The target is an HPt domain-containing protein from Bacillota.

Target sequence: MNIRECYDTIGADFEDVLGRLGSESLIQRFALKFIDDGSYNELTEALAEKNAEKAFRAAHTLKGICLNLGLKNLYTVSSDLTEKLRGRELDGYEALYEKVSEQYKITVNALKSVE

Starting minibinder: SNLFEFYLLLVQFMDIRGDKSLTAKERFRKRAKLGRALAKVMRALERKVAEARAAGDFEEAAGLQAHLDAAEDLLTDVEFANGEDRDDDQ

Folding the sequences together gives this model.
């Protein structure tokens, strides 16, 4: 699967990133770096430790990376969780985190299938 | 271009986070250098926004402003990561 097909599969905004970077090969190079990004794991660990400050920072970072790479669906759910955590209150985070976890798995699995 | 340099800095940020061979002090130093490079990109974008607005190119100015906002967000994340590395994990 090429990177354009990958973006289409996960509902990501390929044309937006293409307009910014100008090259499909650059999009692929930068997007594949996301597979090894630690923000999701840090978010997960921070929530398990009930560390709201670290959880907010990790969610904010994940959201920012997704926005810049055009990973629209993961960006949207990460943004929702970031806004929940901005007040550093954990009550009710689980439903928002589940959406992030689902989209993270979908996104990373699709990126791993790019040749 | 300023956009390409921004994306190189984004990738460096992700690489630093993912490199388990680095100590906390090494990550802090690399991110501080990254933050300075990012601040330079931001200043260049600020000048371009101002030039576009002065020329009446408001659509171009809006696009440049969006890139400046993205760079500001990334700088915030660099600062978050450095704050964590300076935290005493006692």
């Amino acid at each position: 699967m090429n990177i354009r097909e990958c973006y289409d599969t996960i509902g990501a905004d390929f044309e937006d990133v293409l307009g910014r970077l100008g090259s499909e090969s650059l999009i692929q190079r930068f997007a594949l770096k996301f597979i090894d990004d630690g923000s999701y794991n840090e978010l997960t660990e921070a929530l398990a430790e009930k560390n709201a400050e670290k959880a907010f920072r990790a969610a904010h970072t994940l959201k920012g990376i997704c926005l810049n790479l055009g990973l629209k669906n993961l960006y949207t759910v990460s943004s929702d969780l970031t806004e929940k955590l901005r007040g550093r209150e954990l009550d009710g985070y689980e439903a928002l985190y589940e959406k992030v976890s689902e989209q993270y798995k979908i996104t990373v699995n699709a990126l791993k299938s790019v040749e | 271009s300023n956009l390409f340099e921004f994306y190189l800095l984004l990738v460096q940020f992700m690489d630093i986070r993912g490199d388990k061979s680095l100590t906390a002090k090494e990550r802090f130093r690399k991110r501080a250098k990254l933050g300075r490079a990012l601040a330079k990109v931001m200043r260049a974008l600020e000048r371009k926004v101002a030039e576009a607005r002065a020329a009446g190119d408001f659509e171009e100015a809006a696009g440049l402003q969006a890139h400046l906002d993205a760079a500001e967000d990334l700088l915030t994340d660099v600062e978050f990561a450095n704050g964590e590395d300076r935290d005493d994990d006692q």

All structures and outcomes here were computed, so they are predictions rather than measurements.

## Step 1: D73→Y

With D73→Y in binder helix 3, the predicted verdict was a large loss of binding. The aspartate had only grazed target H60 and K63, yet the variant could not be placed reliably. Perhaps this edge had no room for a ring.

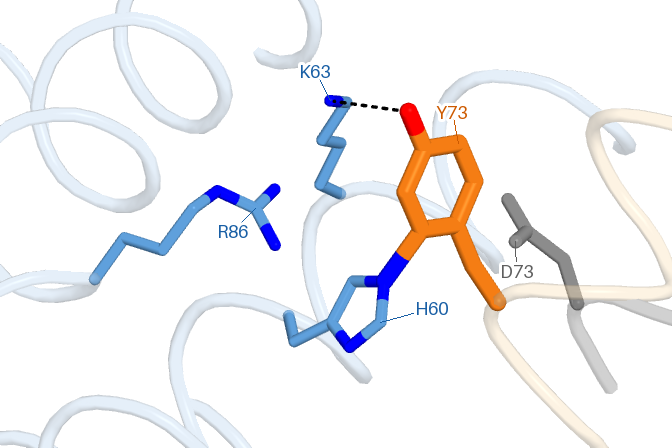
D73→Y near target H60, K63 and R86, with the old side chain gray, the new one orange and target residues blue. Dashes in these pictures mark polar contacts in a single prediction; the text counts only contacts that most of the models share.

## Step 2: D77→E

D77→E was tried, and modelled binding dropped sharply. From helix 3, the aspartate had hydrogen-bonded to target H60 and T61, including the T61 backbone. Glutamate kept the charge but gave no dependable pose, suggesting that length mattered.

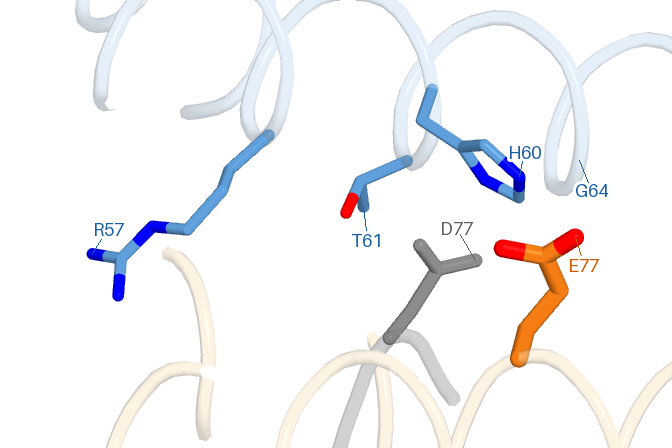
D77→E beside target R57, H60, T61 and G64.

## Step 3: D77→S

Per the model, binding after D77→S fell below that of the parent, the best design so far. Serine still hydrogen-bonded to target H60 and T61 but lost the backbone bond and the packing against H60. New polar contacts from binder D73 and E84 apparently could not compensate.

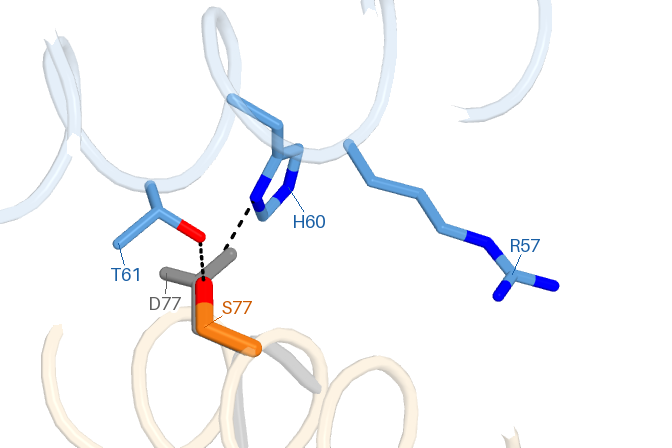
D77→S beside target R57, H60 and T61.

## Step 4: M14→N and F80→D

Take M14→N with F80→D: the pair badly hurt predicted binding. M14, in helix 1, had rested against target K33, D37 and I65, and F80, in helix 3, against target F56, R57 and H60. No convincing complex remained, plausibly because both hydrophobic side chains became short and polar, though their shares were unresolved.

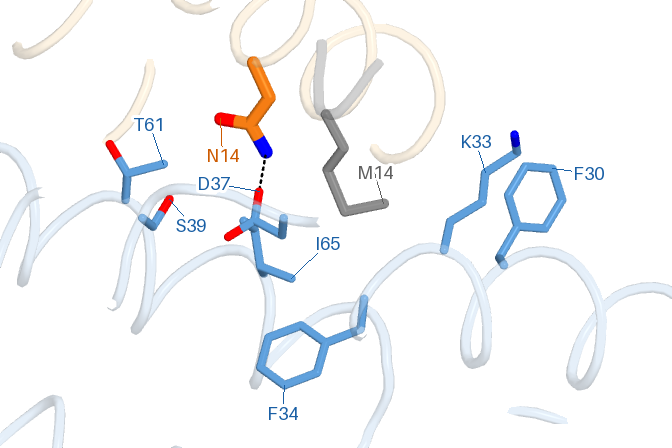
M14→N among target F30, K33, D37 and I65.

## Step 5: L3→K and R17→D

When L3→K and R17→D entered helix 1, the prediction was weaker binding. Leucine had packed against target R20, which lysine merely brushed. R17 had formed a salt bridge with target E42, whereas aspartate reached the target's G38 backbone but sat near its D37. Lost packing, charge repulsion or both could have been responsible.

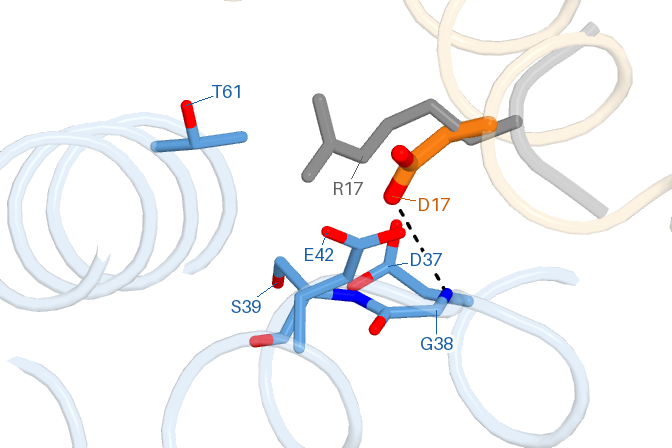
R17→D near target D37, G38 and E42.

## Step 6: F13→N

F13→N was tried in helix 1; computed binding held about steady, and the parent stayed. The ring's contact with target T61 disappeared, as did some packing by binder D77 and F80, so that contact seemed dispensable.

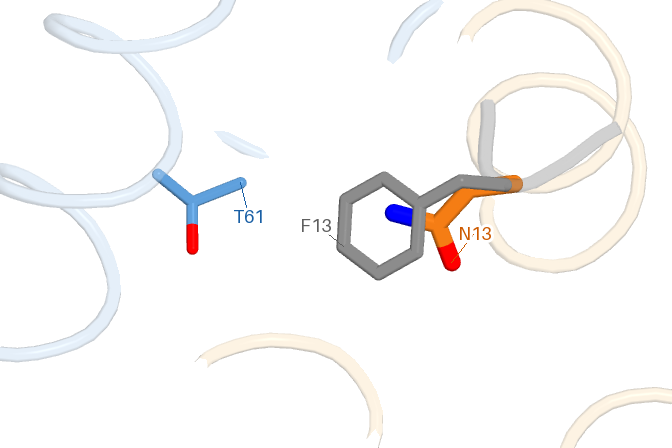
F13→N beside target T61.

## Step 7: F80→W

Modelled binding moved upward after F80→W, and this variant became the parent. Tryptophan met the same target residues, F56, R57 and H60, and its broader ring may have covered them better. Binder E84 also left target R57 and its close approach to target E42, possibly easing repulsion between the acids.

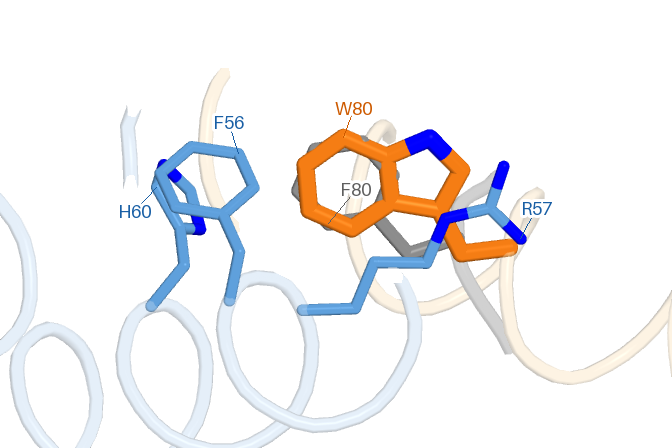
F80→W against target F56, R57 and H60.

## Step 8: R17→K and D73→Y

Consider R17→K with D73→Y: predicted binding suffered greatly. In the parent, R17 paired with target E42 and D73 lay against target H60; the variant had no trustworthy pose. Tyrosine was the likelier culprit, having done similar damage alone.

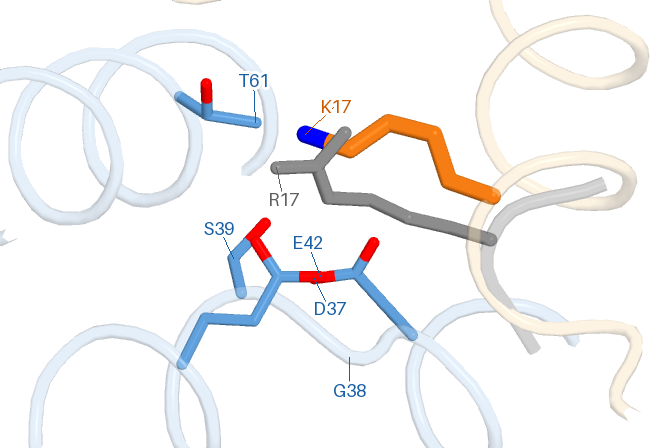
R17→K, laid onto the parent's pose, near target D37, S39 and E42.

## Step 9: V49→I and W80→K

With V49→I and W80→K, the computed verdict was severe impairment, and the binder's placement became uncertain. V49, in helix 2, had made no lasting target contact. Suspicion therefore fell on lysine, which removed the ring from target F56, R57 and H60 and would have brought positive charge near that arginine.

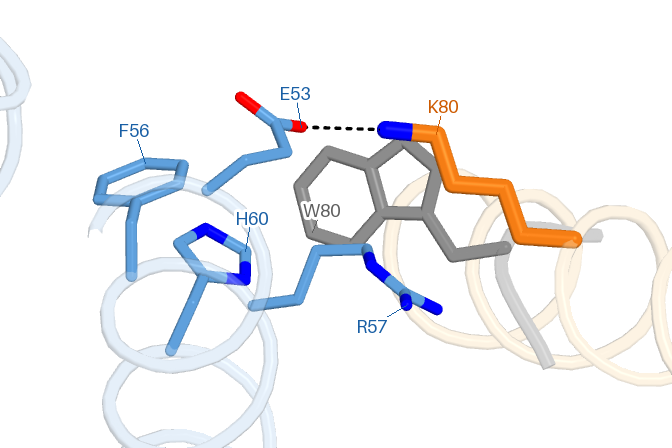
W80→K near target E53, F56, R57 and H60.

## Step 10: R17→K and D77→Y

R17→K was tried with D77→Y, and binding fell steeply, per the model. Lysine preserved the salt bridge to target E42. Tyrosine, however, abandoned target H60 and T61 for E42, and binder W80 lost packing, which pointed toward position 77 without isolating it.

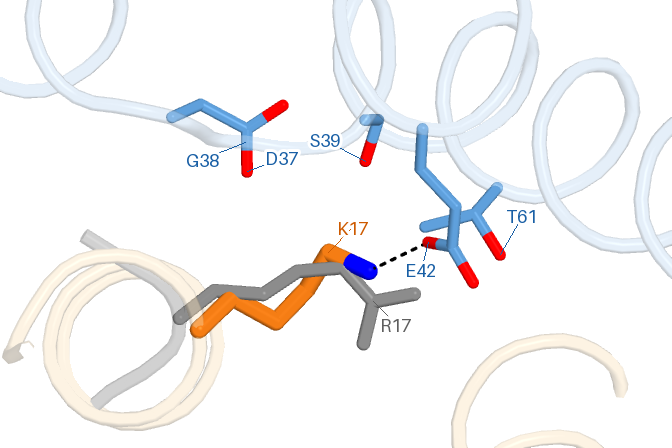
R17→K near target G38, S39 and E42.

## Step 11: R36→E and D77→E

Predicted binding after R36→E and D77→E moved far below the parent's. Position 36, in helix 2, had no stable target contact either way. E77 kept hydrogen bonds to target H60 and T61, so the contacts did not explain the loss, although it echoed step 2.

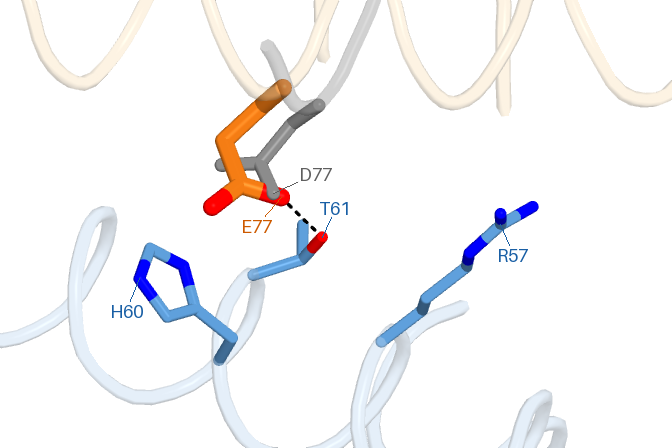
D77→E beside target R57, H60 and T61.

## Step 12: D77→N

As for D77→N, it hurt modelled binding. Asparagine, nearly the same shape, retained the hydrogen bonds to target H60 and T61. That suggested the negative charge itself counted, perhaps because target R57 lay nearby.

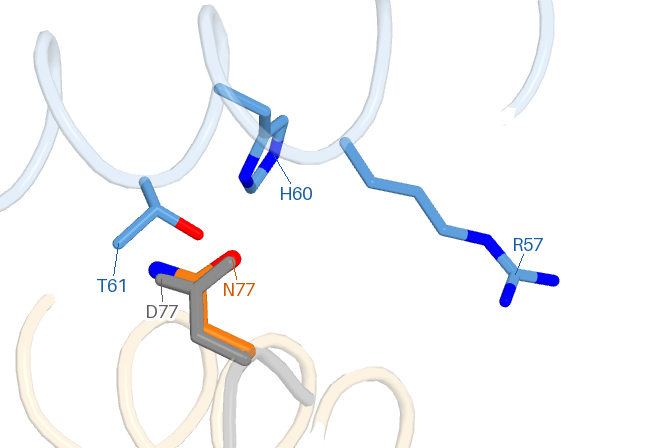
D77→N beside target R57, H60 and T61.

## Step 13: F13→M

Once F13→M was introduced, the prediction was much weaker binding. Methionine kept the contact with target T61 and added I65, but binder W80 slipped off target F56 and H60. Similar losses had been tolerated in step 6, so the contacts left this large drop unexplained.

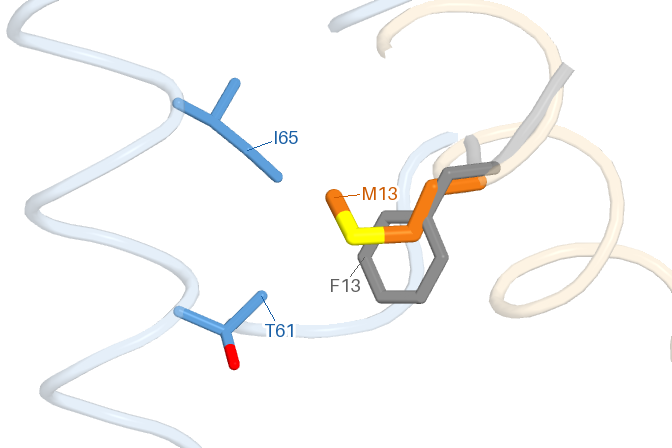
F13→M near target T61 and I65.

## Step 14: L64→A

L64→A was tried in helix 3, and computed binding stayed about level. Neither side chain engaged the target consistently, which probably explained the indifference. The edit was not kept.

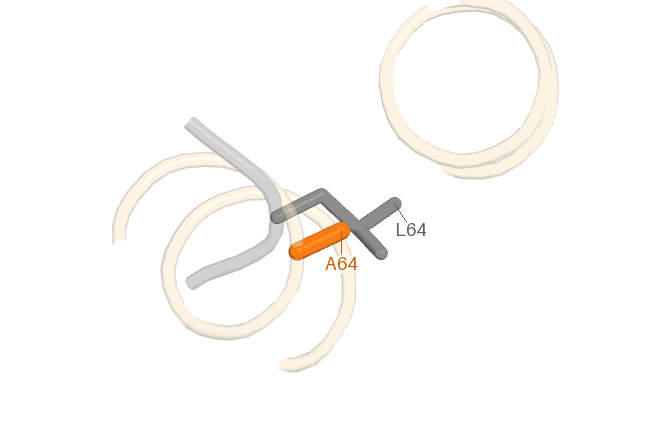
L64→A, with no target residue close enough to draw.

## Step 15: Y7→F and T76→D

Per the model, binding rose after Y7→F and T76→D, and both were carried forward. In helix 1, tyrosine had hydrogen-bonded to target R20 and the N68 backbone. Phenylalanine gave up those bonds, kept its packing against target L21, F30 and N68, and extended it to V17, R20 and L69, as might suit a largely hydrophobic pocket.

In helix 3, T76 had made no persistent contact in the parent, whereas aspartate formed a salt bridge with target R57. Either edit, or both, could have supplied the gain.

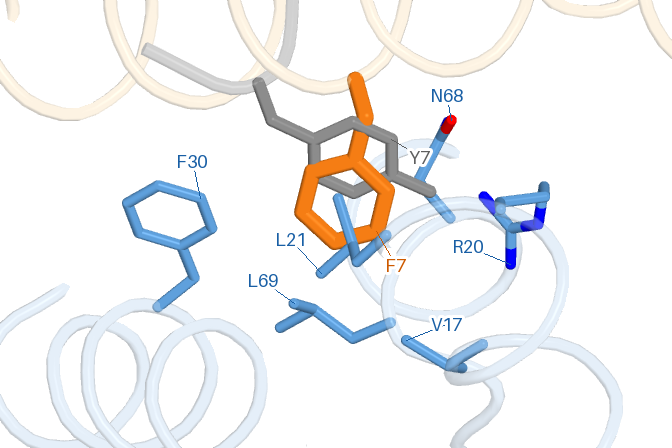
Y7→F among target V17, R20, L21, F30, N68 and L69.

## Step 16: A66→E

Next came A66→E in helix 3, which left predicted binding essentially unchanged and was set aside. Alanine had no regular target partner, and glutamate only skimmed target L67, apparently too lightly to matter.

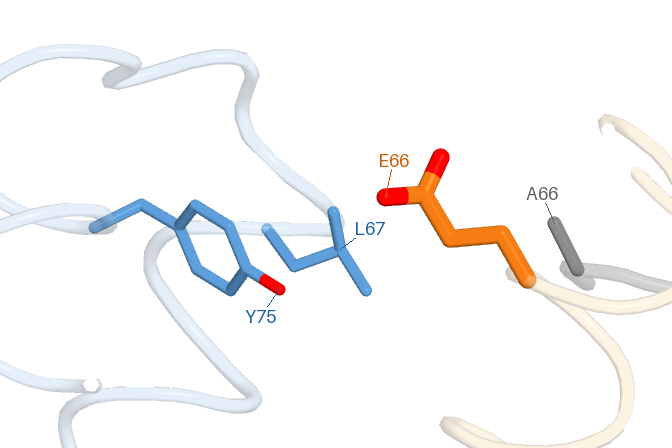
A66→E near target L67 and Y75.

## Step 17: V11→R and W80→M

With V11→R and W80→M, the modelled verdict was a major impairment, without a reliable pose. V11, in helix 1, had nestled against target F30 and K33, where a long, positive arginine would probably fit poorly. W80 had by now acquired a hydrogen bond to target E53 while leaning on R57, a bond methionine could not donate. Both edits were plausible causes.

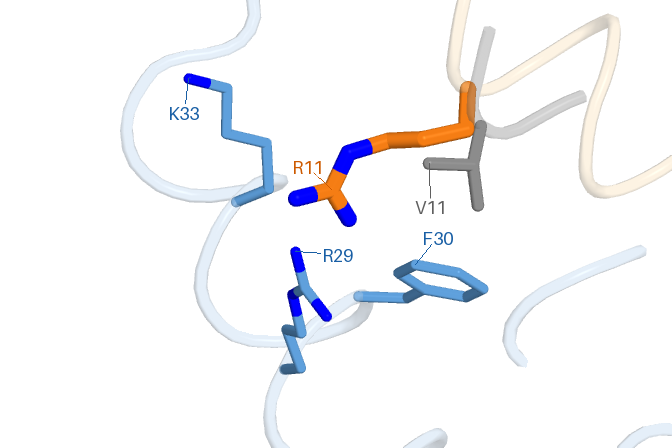
V11→R near target R29, F30 and K33.

## Step 18: F4→R and L10→M

F4→R and L10→M were tried in helix 1; predicted binding rose, giving a new parent. Arginine traded phenylalanine's packing against target L21 and L26 for a hydrogen bond to the L21 backbone. Methionine kept leucine's contacts with target I65 and N68 and also reached G64, perhaps filling space left by glycine's lack of a side chain. The credit could not be divided.

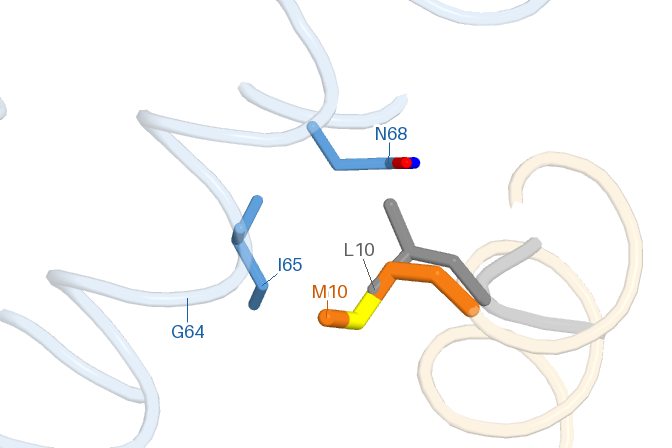
L10→M against target G64, I65 and N68.

## Step 19: F7→Y and D76→E

Computed binding moved downward after F7→Y and D76→E, so the parent stood. Tyrosine recovered its hydrogen bonds but lost packing against target V17, R20 and L69, while binder R4 lost its backbone bond and approached the like-charged target R29. Glutamate retained the bridge to target R57. This fitted a preference for phenylalanine at position 7, though the longer acid may also have contributed.

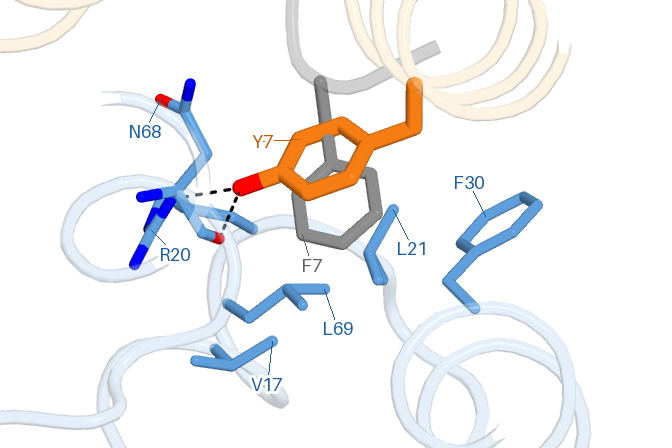
F7→Y among target V17, R20, L21, F30, N68 and L69.

## The final design

The best design came from step 18 and carried F4→R, Y7→F, L10→M, T76→D and F80→W. It was predicted to bind far better than the start.

Final sequence: SNLREFFLLMVQFMDIRGDKSLTAKERFRKRAKLGRALAKVMRALERKVAEARAAGDFEEAAGLQAHLDAAEDLLDDVEWANGEDRDDDQ

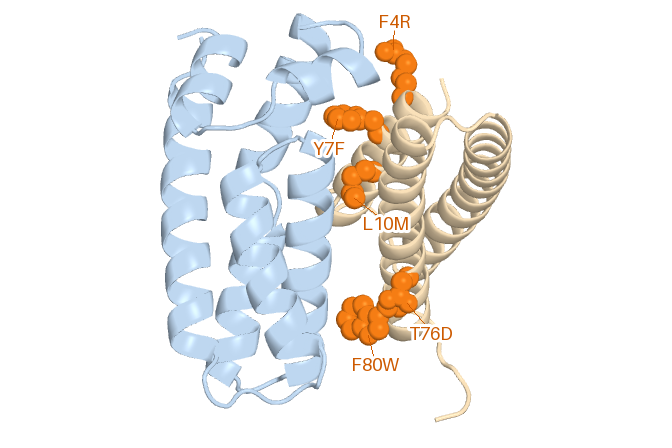
The final complex, with the target pale blue, the binder pale orange and side chains that differ from the start as orange spheres.

Along binder helix 1, the predictions favored a hydrophobic ridge: F7 in the target pocket around L21, F30 and L69, M10 over target G64 and I65, a compact V11 against target F30, and M14 against target K33 and I65. Charged residues flanked it, with R4 bonding to the target backbone, D15 pairing with target K33, and R17 with target D37 and E42. These preferences rested on contacts and paired edits.

Along helix 3, they favored aspartate at 77, short and negative, against target H60 and T61, and a broad aromatic at 80 against target R57; single edits supported both. An aspartate at 76, bridging to the same arginine, belonged to a favorable pair.

The predictions disfavored every replacement tried for binder D77, as well as tyrosine at 73 and methionine at 13. With less certainty about the individual edits, they also argued against losing the ring at 80 or placing arginine at 11, a short polar residue at 14 or an acid at 17.